Scientist: The target is a Bet v I/Major latex protein domain-containing protein from Ranunculales: MVTGSFSDEFTSSIPPKRFWSAAIVDSHILIPKIAPQYIESIELEGDGGAGTIKTFKFGQVVKDMKVVKNRVDVLDPENFLYKYSVVGGSGKFETASFQIKVEASSDGGSVVKISGEYSTVGDYVPTETESNAAKGGTVRMLKAVEGYLIAKPDAYA

The starting design is a 90-residue minibinder: MLKLKFVYDGKSYEVEVEDFDVIPASELDLPDDVKKILVNIIDEDGEDSVAILVEFEDENGDSEFAIFMNSPVVEGEVLEVDLSKPANIQ

Here is the predicted structure of the unmutated complex.
Amino acid sequence: MVTGSFSDEFTSSIPPKRFWSAAIVDSHILIPKIAPQYIESIELEGDGGAGTIKTFKFGQVVKDMKVVKNRVDVLDPENFLYKYSVVGGSGKFETASFQIKVEASSDGGSVVKISGEYSTVGDYVPTETESNAAKGGTVRMLKAVEGYLIAKPDAYA
Amino acid sequence: MLKLKFVYDGKSYEVEVEDFDVIPASELDLPDDVKKILVNIIDEDGEDSVAILVEFEDENGDSEFAIFMNSPVVEGEVLEVDLSKPANIQ
């Protein structure tokens, strides 16, 4: 069993509450609307808070991952803290957990912080490309939501 | 009808799109790491926007996707999208 972790962050002009509302709370509606060829649907079993199961069906451009299930571990709107774990469709990973934290920046925008930790099945060692793809996929989805919010100033205002 | 001009690494490719398009690598005059461009026009409350998904191939042959958003979409104007930059505001 191999363990690992990653972190990344980016800054945004979008205020924290607006980013949180779109990217975390309403993501199951918004992301499939923006990019259905990438994520066809996100189905919720629960109210969106802790214990909710989110089932991601990936679209035609994603070759190796058709369905992934995540469990919401923490949804904390007071601190803009979201934690989740992969519970189905993880492939070579025994555990994988992620955190997204949105913080206010001094200019009225946000600092969006992403981190994850994982363990693998058996002696599997993720390649650098595989590790970067998992991190990059999350960041790209969050930046796609940012792009939508910039393009639609009144959305989630 | 949306007119798009994709620019990447000194090359460009132009296309006209009505609501959705998948542009395979065989039609692109762009660097070889750009494999596919998917265009999705989003109509909300009578205001169109466009989401553009670009498939890049990494060194292992695996797909990497970048997503670009733009709004408003103005019919008849050419929207230039620089694939070396993150999503843009208009």

What is the site like?

Colleague: It combines the target's stretch from Lys33 to Tyr38, a loop carrying Gln60 and Val61, and a helix bearing Arg140, Lys143 and Tyr148, with Lys152 just beyond. All structures and outcomes here are computed, with no experimental confirmation.

Scientist: Taking the start as the incumbent, is the candidate with F20K and I67V predicted to strengthen or weaken binding?

Colleague: Predicted to strengthen it, so it becomes the incumbent. The start has no reliable placement on the target. Now the binder's Lys20, in strand 3, lies against target Pro36 and makes a backbone hydrogen bond to target Gln37. The binder's Val67, in strand 6, rests on the target helix at Gly147, where the missing side chain may allow a close approach. Either mutation could be responsible.

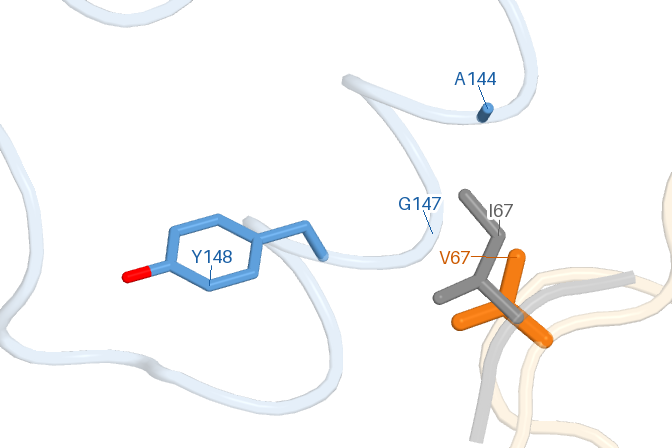
I67V near target Ala144, Gly147 and Tyr148, with the old binder laid onto the new pose, the old side chain gray, the new one orange and target residues blue. Each close-up shows one of several predicted models, with close polar atoms joined by dashes; only those that persist from model to model count as bonds in the text.

Scientist: Would K36Q be a gain or a loss for binding?

Colleague: A large predicted loss. The binder's Lys36, in strand 4, only grazes target Tyr38 and Val61, yet with glutamine the complex becomes uncertain. Such light contacts don't explain so large an effect.

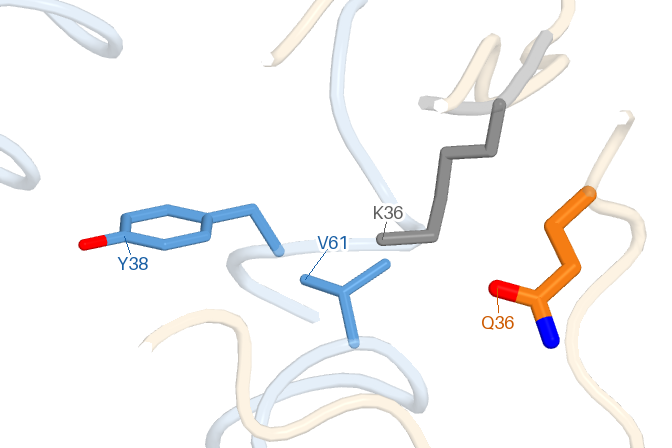
K36Q beside target Tyr38 and Val61.

Scientist: Does combining K20G, F65V and V67I favour binding or disfavour it?

Colleague: Neither, it seems from the prediction, so the incumbent stays. Binder positions 20 and 21 lose their backbone hydrogen bonds to target Gln37. In strand 6, Val65 keeps phenylalanine's contacts with target Tyr38 and Arg140 but misses Met141, while Ile67 meets target Ala144 instead of Gly147. The binder's Leu53 gains contact with target Ala35, which may offset the losses.

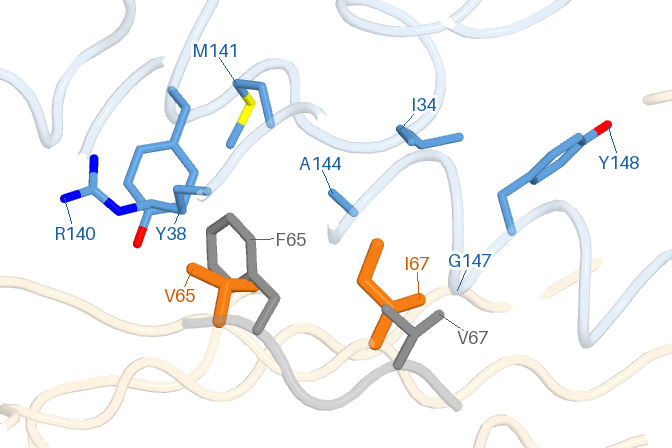
F65V and V67I with target Tyr38, Arg140, Met141, Ala144 and Gly147.

Scientist: What would you expect if L53W and E55Y were applied to the binder?

Colleague: Expect much weaker binding, likely. In binder strand 5, Leu53 brushes target Ile34, Ala35 and Ala144, and Glu55 hydrogen bonds to target Tyr38. The candidate has no dependable binding arrangement. Aromatic bulk may crowd the interface, or the carboxylate may be missed.

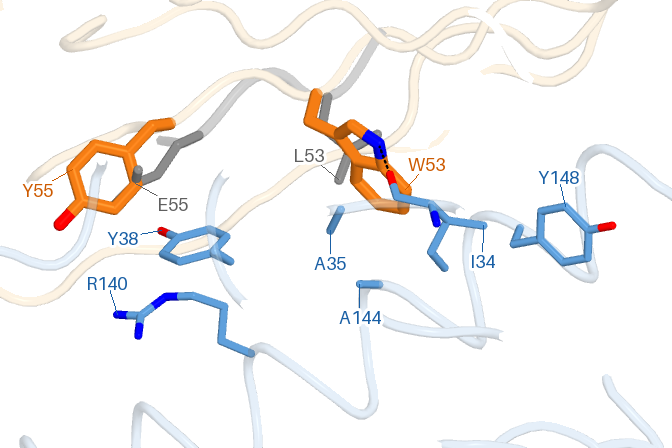
L53W and E55Y among target Ile34, Ala35, Tyr38, Arg140 and Ala144.

Scientist: Is the N40G candidate predicted to strengthen or weaken binding?

Colleague: Predicted to weaken it greatly. From binder strand 4, Asn40 hydrogen bonds to the target's Ile34 backbone and to its Gln37, while resting against its Pro36. Glycine has no side chain to do that work, which probably explains why the binder's placement becomes unclear.

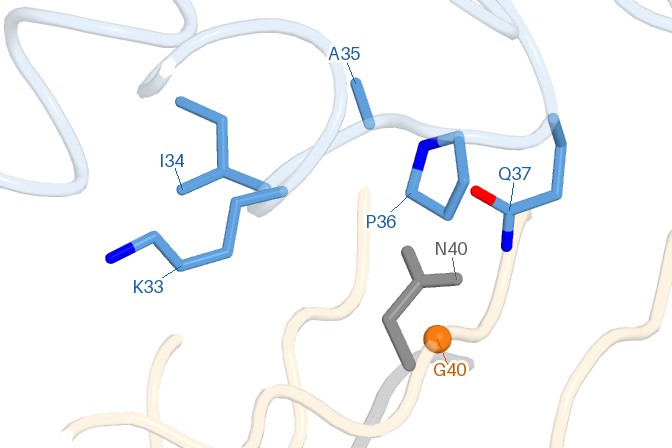
N40G alongside target Ile34, Pro36 and Gln37.

Scientist: Would E44L with A87Y be a gain or a loss?

Colleague: A heavy loss, as modelled, with no convincing complex. The binder's Glu44, in strand 4, forms salt bridges with target Lys33 and Lys152 and a hydrogen bond with target Tyr148. Leucine can make none of these. Ala87, in a binder loop, skims target Gly147, Ile150 and Ala151, where tyrosine might be too large. Either mutation could do the damage.

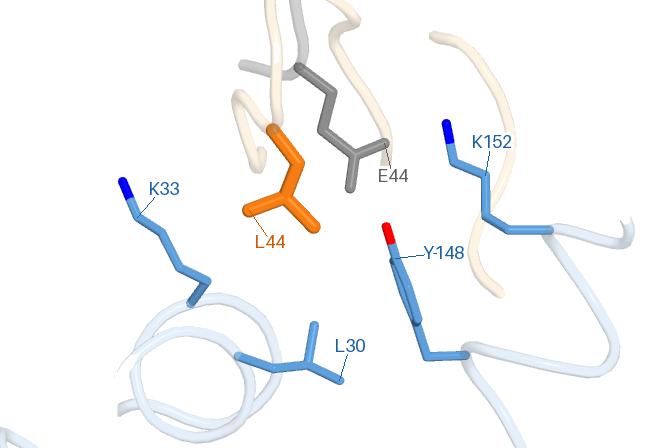
E44L with target Lys33, Tyr148 and Lys152.

Scientist: Do S49E, S63Q and A87S together favour binding or disfavour it?

Colleague: They favour it in the prediction, and this candidate becomes the incumbent. In binder strand 5, Ser49 hardly reaches target Lys152, whereas the longer, negatively charged Glu49 forms a salt bridge with it. In strand 6, Gln63 turns a faint contact with target Arg140 into packing and a hydrogen bond. The binder's Ser87 touches the target only lightly, as alanine does.

Elsewhere, the binder's Glu44 gives up its bridge to target Lys152, its Phe65 trades target Tyr38 and Met141 for Lys143, and its Val67 gains target Ala151. No single mutation can take the credit.

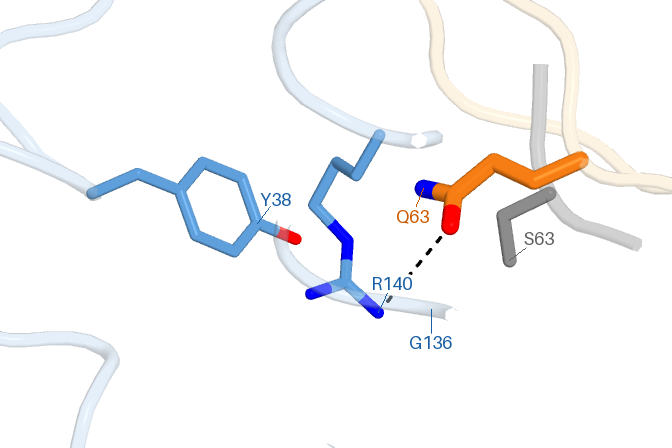
S63Q near target Tyr38, Gly136 and Arg140, with the old binder laid onto the new pose.

Scientist: What would you expect from I42D with E44I?

Colleague: Expect far weaker binding, probably. In binder strand 4, Ile42 sits against target Lys33 and Ile34, and Glu44 pairs with that lysine. Swapping the order of the nonpolar and acidic side chains leaves no credible placement. An acid at 42 apparently cannot stand in for one at 44, though lost packing may also matter.

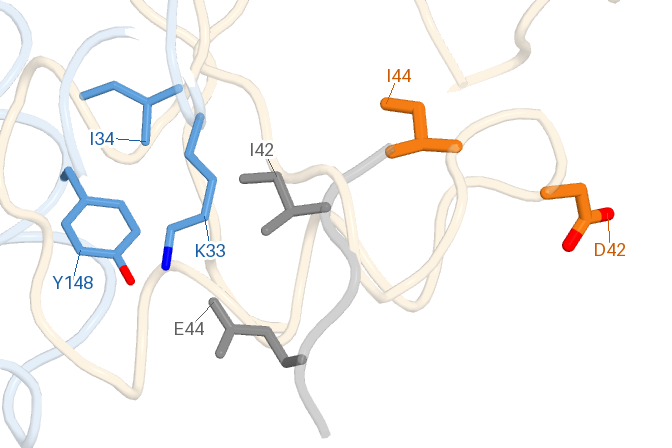
I42D and E44I near target Lys33, Ile34 and Tyr148, with the candidate laid onto the earlier design's pose.

Scientist: Is Q63S predicted to strengthen or weaken binding?

Colleague: Predicted to strengthen it, giving a new incumbent with the original serine restored. The binder's Ser63 still lies against target Arg140 but lacks glutamine's hydrogen bond, so the contacts don't explain the improvement. It does suggest that the earlier gain comes from S49E, A87S or both.

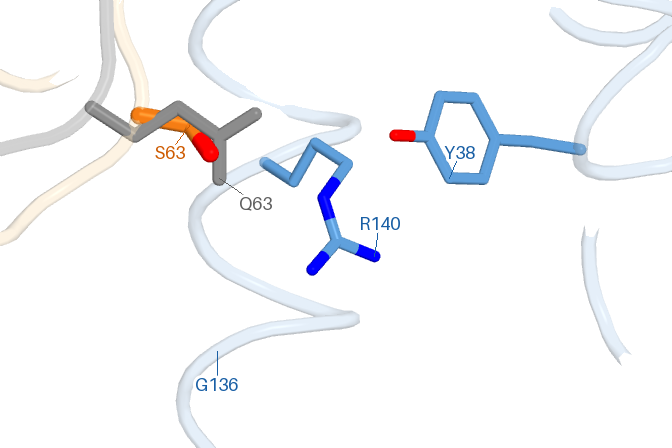
Q63S beside target Tyr38, Gly136 and Arg140.

Scientist: Would E55F be a gain or a loss?

Colleague: A large computed loss. In the incumbent, Glu55 touches and hydrogen bonds to target Tyr38 and forms a salt bridge with target Arg140. Phenylalanine leans on both but makes neither polar interaction, and the binder's Ser63 loses its packing against that arginine. Filling the space seems insufficient here.

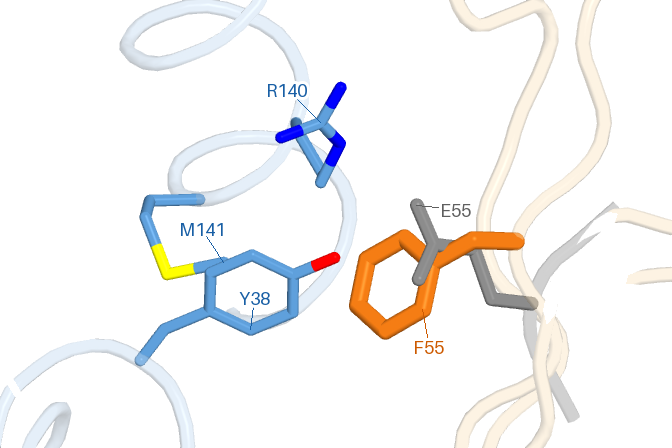
E55F with target Tyr38, Arg140 and Met141.

Scientist: Does E55L favour binding or disfavour it?

Colleague: It is predicted to disfavour it strongly. Leucine also lacks the carboxylate and scarcely meets target Tyr38 and Arg140. The binder's Lys20 loses its backbone hydrogen bonds to target Gln37 and Gln60, and its Lys36 loses a hydrogen bond that the incumbent makes to target Tyr38. The glutamate may help seat the neighbouring strands.

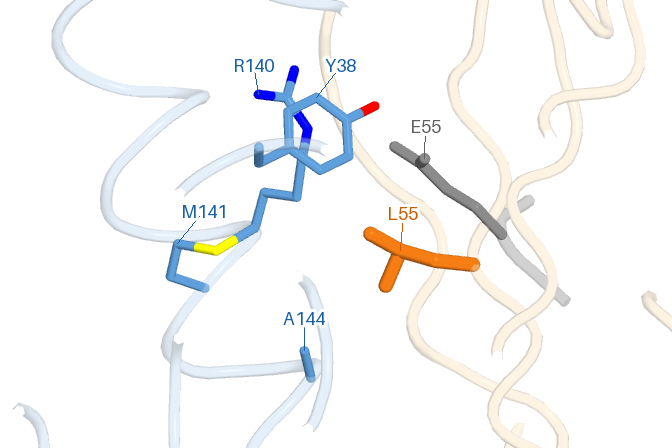
E55L with target Tyr38, Arg140, Met141 and Ala144.

Scientist: What would you expect if the binder carried L53P?

Colleague: Expect much weaker binding, likely. The binder's Leu53 has only glancing contact with target Ile34 and Ala144, yet proline leaves the complex unresolved. Proline restricts the backbone and lacks an amide hydrogen, so it may disrupt strand 5 itself.

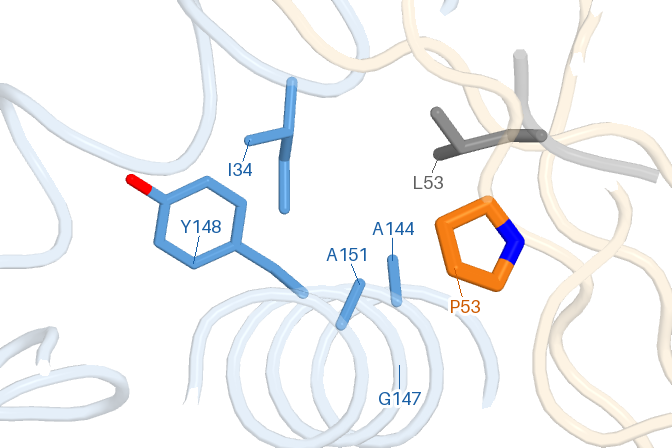
L53P near target Ile34, Ala144 and Tyr148.

Scientist: Is the E64N candidate predicted to strengthen or weaken binding?

Colleague: Predicted to weaken it sharply. Glu64, in binder strand 6, lies along target Lys143 and forms a salt bridge with it, despite the like charge of target Glu146 nearby. With the shorter, neutral asparagine, no trustworthy placement emerges. The attraction probably outweighs the repulsion.

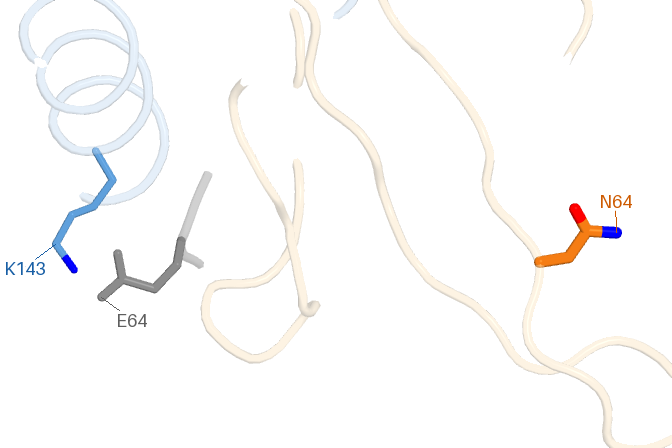
E64N beside target Lys143, with the candidate laid onto the earlier design's pose.

Scientist: Would E55W, M69Q and N88H together be a gain or a loss?

Colleague: A large loss is predicted. The binder's Trp55 contacts target Val61 and Arg140 without glutamate's polar bonds. Its Met69, in strand 6, rests on target Tyr148 and Lys152, whereas glutamine finds no lasting contact. In the binder loop, His88 meets target Ile150 as asparagine does. Other hydrogen bonds to target Gln60 and Tyr38 disappear, and new contacts from binder Lys36 and Ser63 don't compensate. This fits the other results at 55, but the blame may be shared.

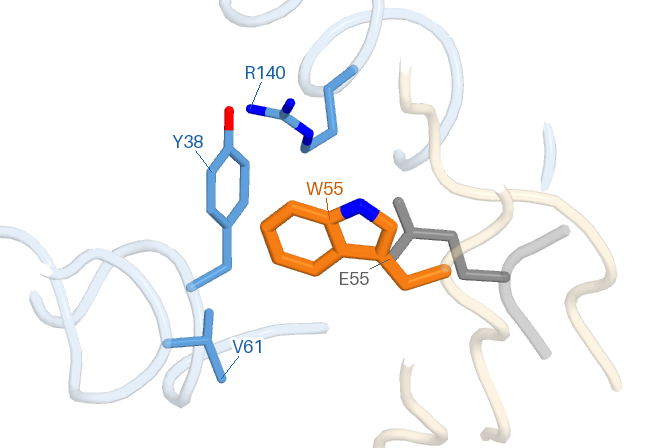
E55W among target Tyr38, Val61 and Arg140.

Scientist: Does D21N with V22N favour binding or disfavour it?

Colleague: It disfavours it heavily, as modelled. In binder strand 3, Asp21 makes a backbone hydrogen bond to target Gln37, which Asn21 merely brushes. The binder's Val22 nestles against target Gln37, Gln60 and Val61, while the polar Asn22 retains only Val61. Its Lys20 also loses its backbone bonds to the target, suggesting that the strand shifts. Added contacts from binder Glu44 and Leu53 don't make up for that.

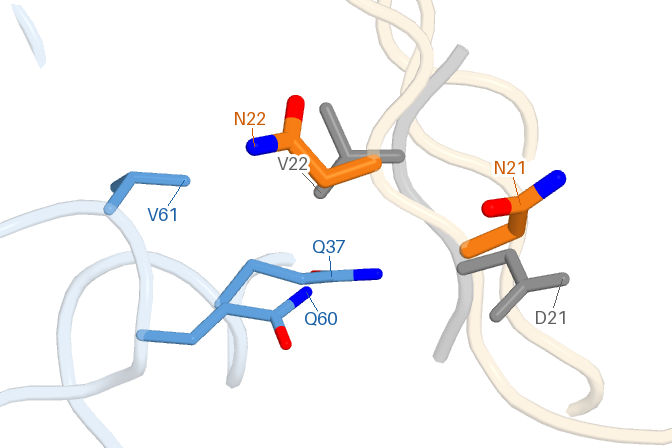
D21N and V22N beside target Gln37, Gln60 and Val61.

Scientist: Which design ranks best overall?

Colleague: The one carrying F20K, S49E, I67V and A87S. It ranks far above the start and has a confidently predicted interface: MLKLKFVYDGKSYEVEVEDKDVIPASELDLPDDVKKILVNIIDEDGEDEVAILVEFEDENGDSEFAVFMNSPVVEGEVLEVDLSKPSNIQ

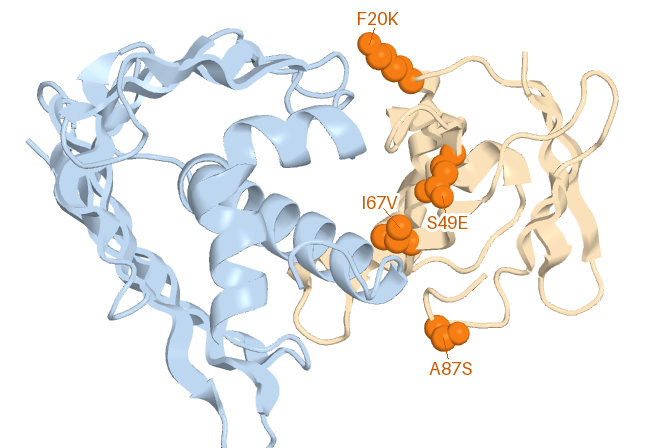
The whole final complex, with the target pale blue, the binder pale orange and side chains that differ from the start as orange spheres.

Scientist: So what does this target want from a binder?

Colleague: The predictions favour a sheet presenting acids to the target's basic residues: binder Glu44 to target Lys33, Glu49 to Lys152, Glu55 to Arg140 and Glu64 to Lys143. Single mutations support Glu55 and Glu64 most directly, along with the binder's Lys36 and the amide of its Asn40, which hydrogen bond to the target's Ile34 to Tyr38 stretch.

They also favour backbone hydrogen bonds from binder positions 20 and 21, a small serine at 63, and nonpolar packing from Val22, Ile42, Phe65, Val67 and Met69. That packing is probed only in combinations, and positions 20, 65 and 67 tolerate a joint change. The predictions argue against hydrophobic or aromatic replacements for the interface glutamates, glycine at 40, and proline at 53, where even a lightly contacting leucine seems worth keeping.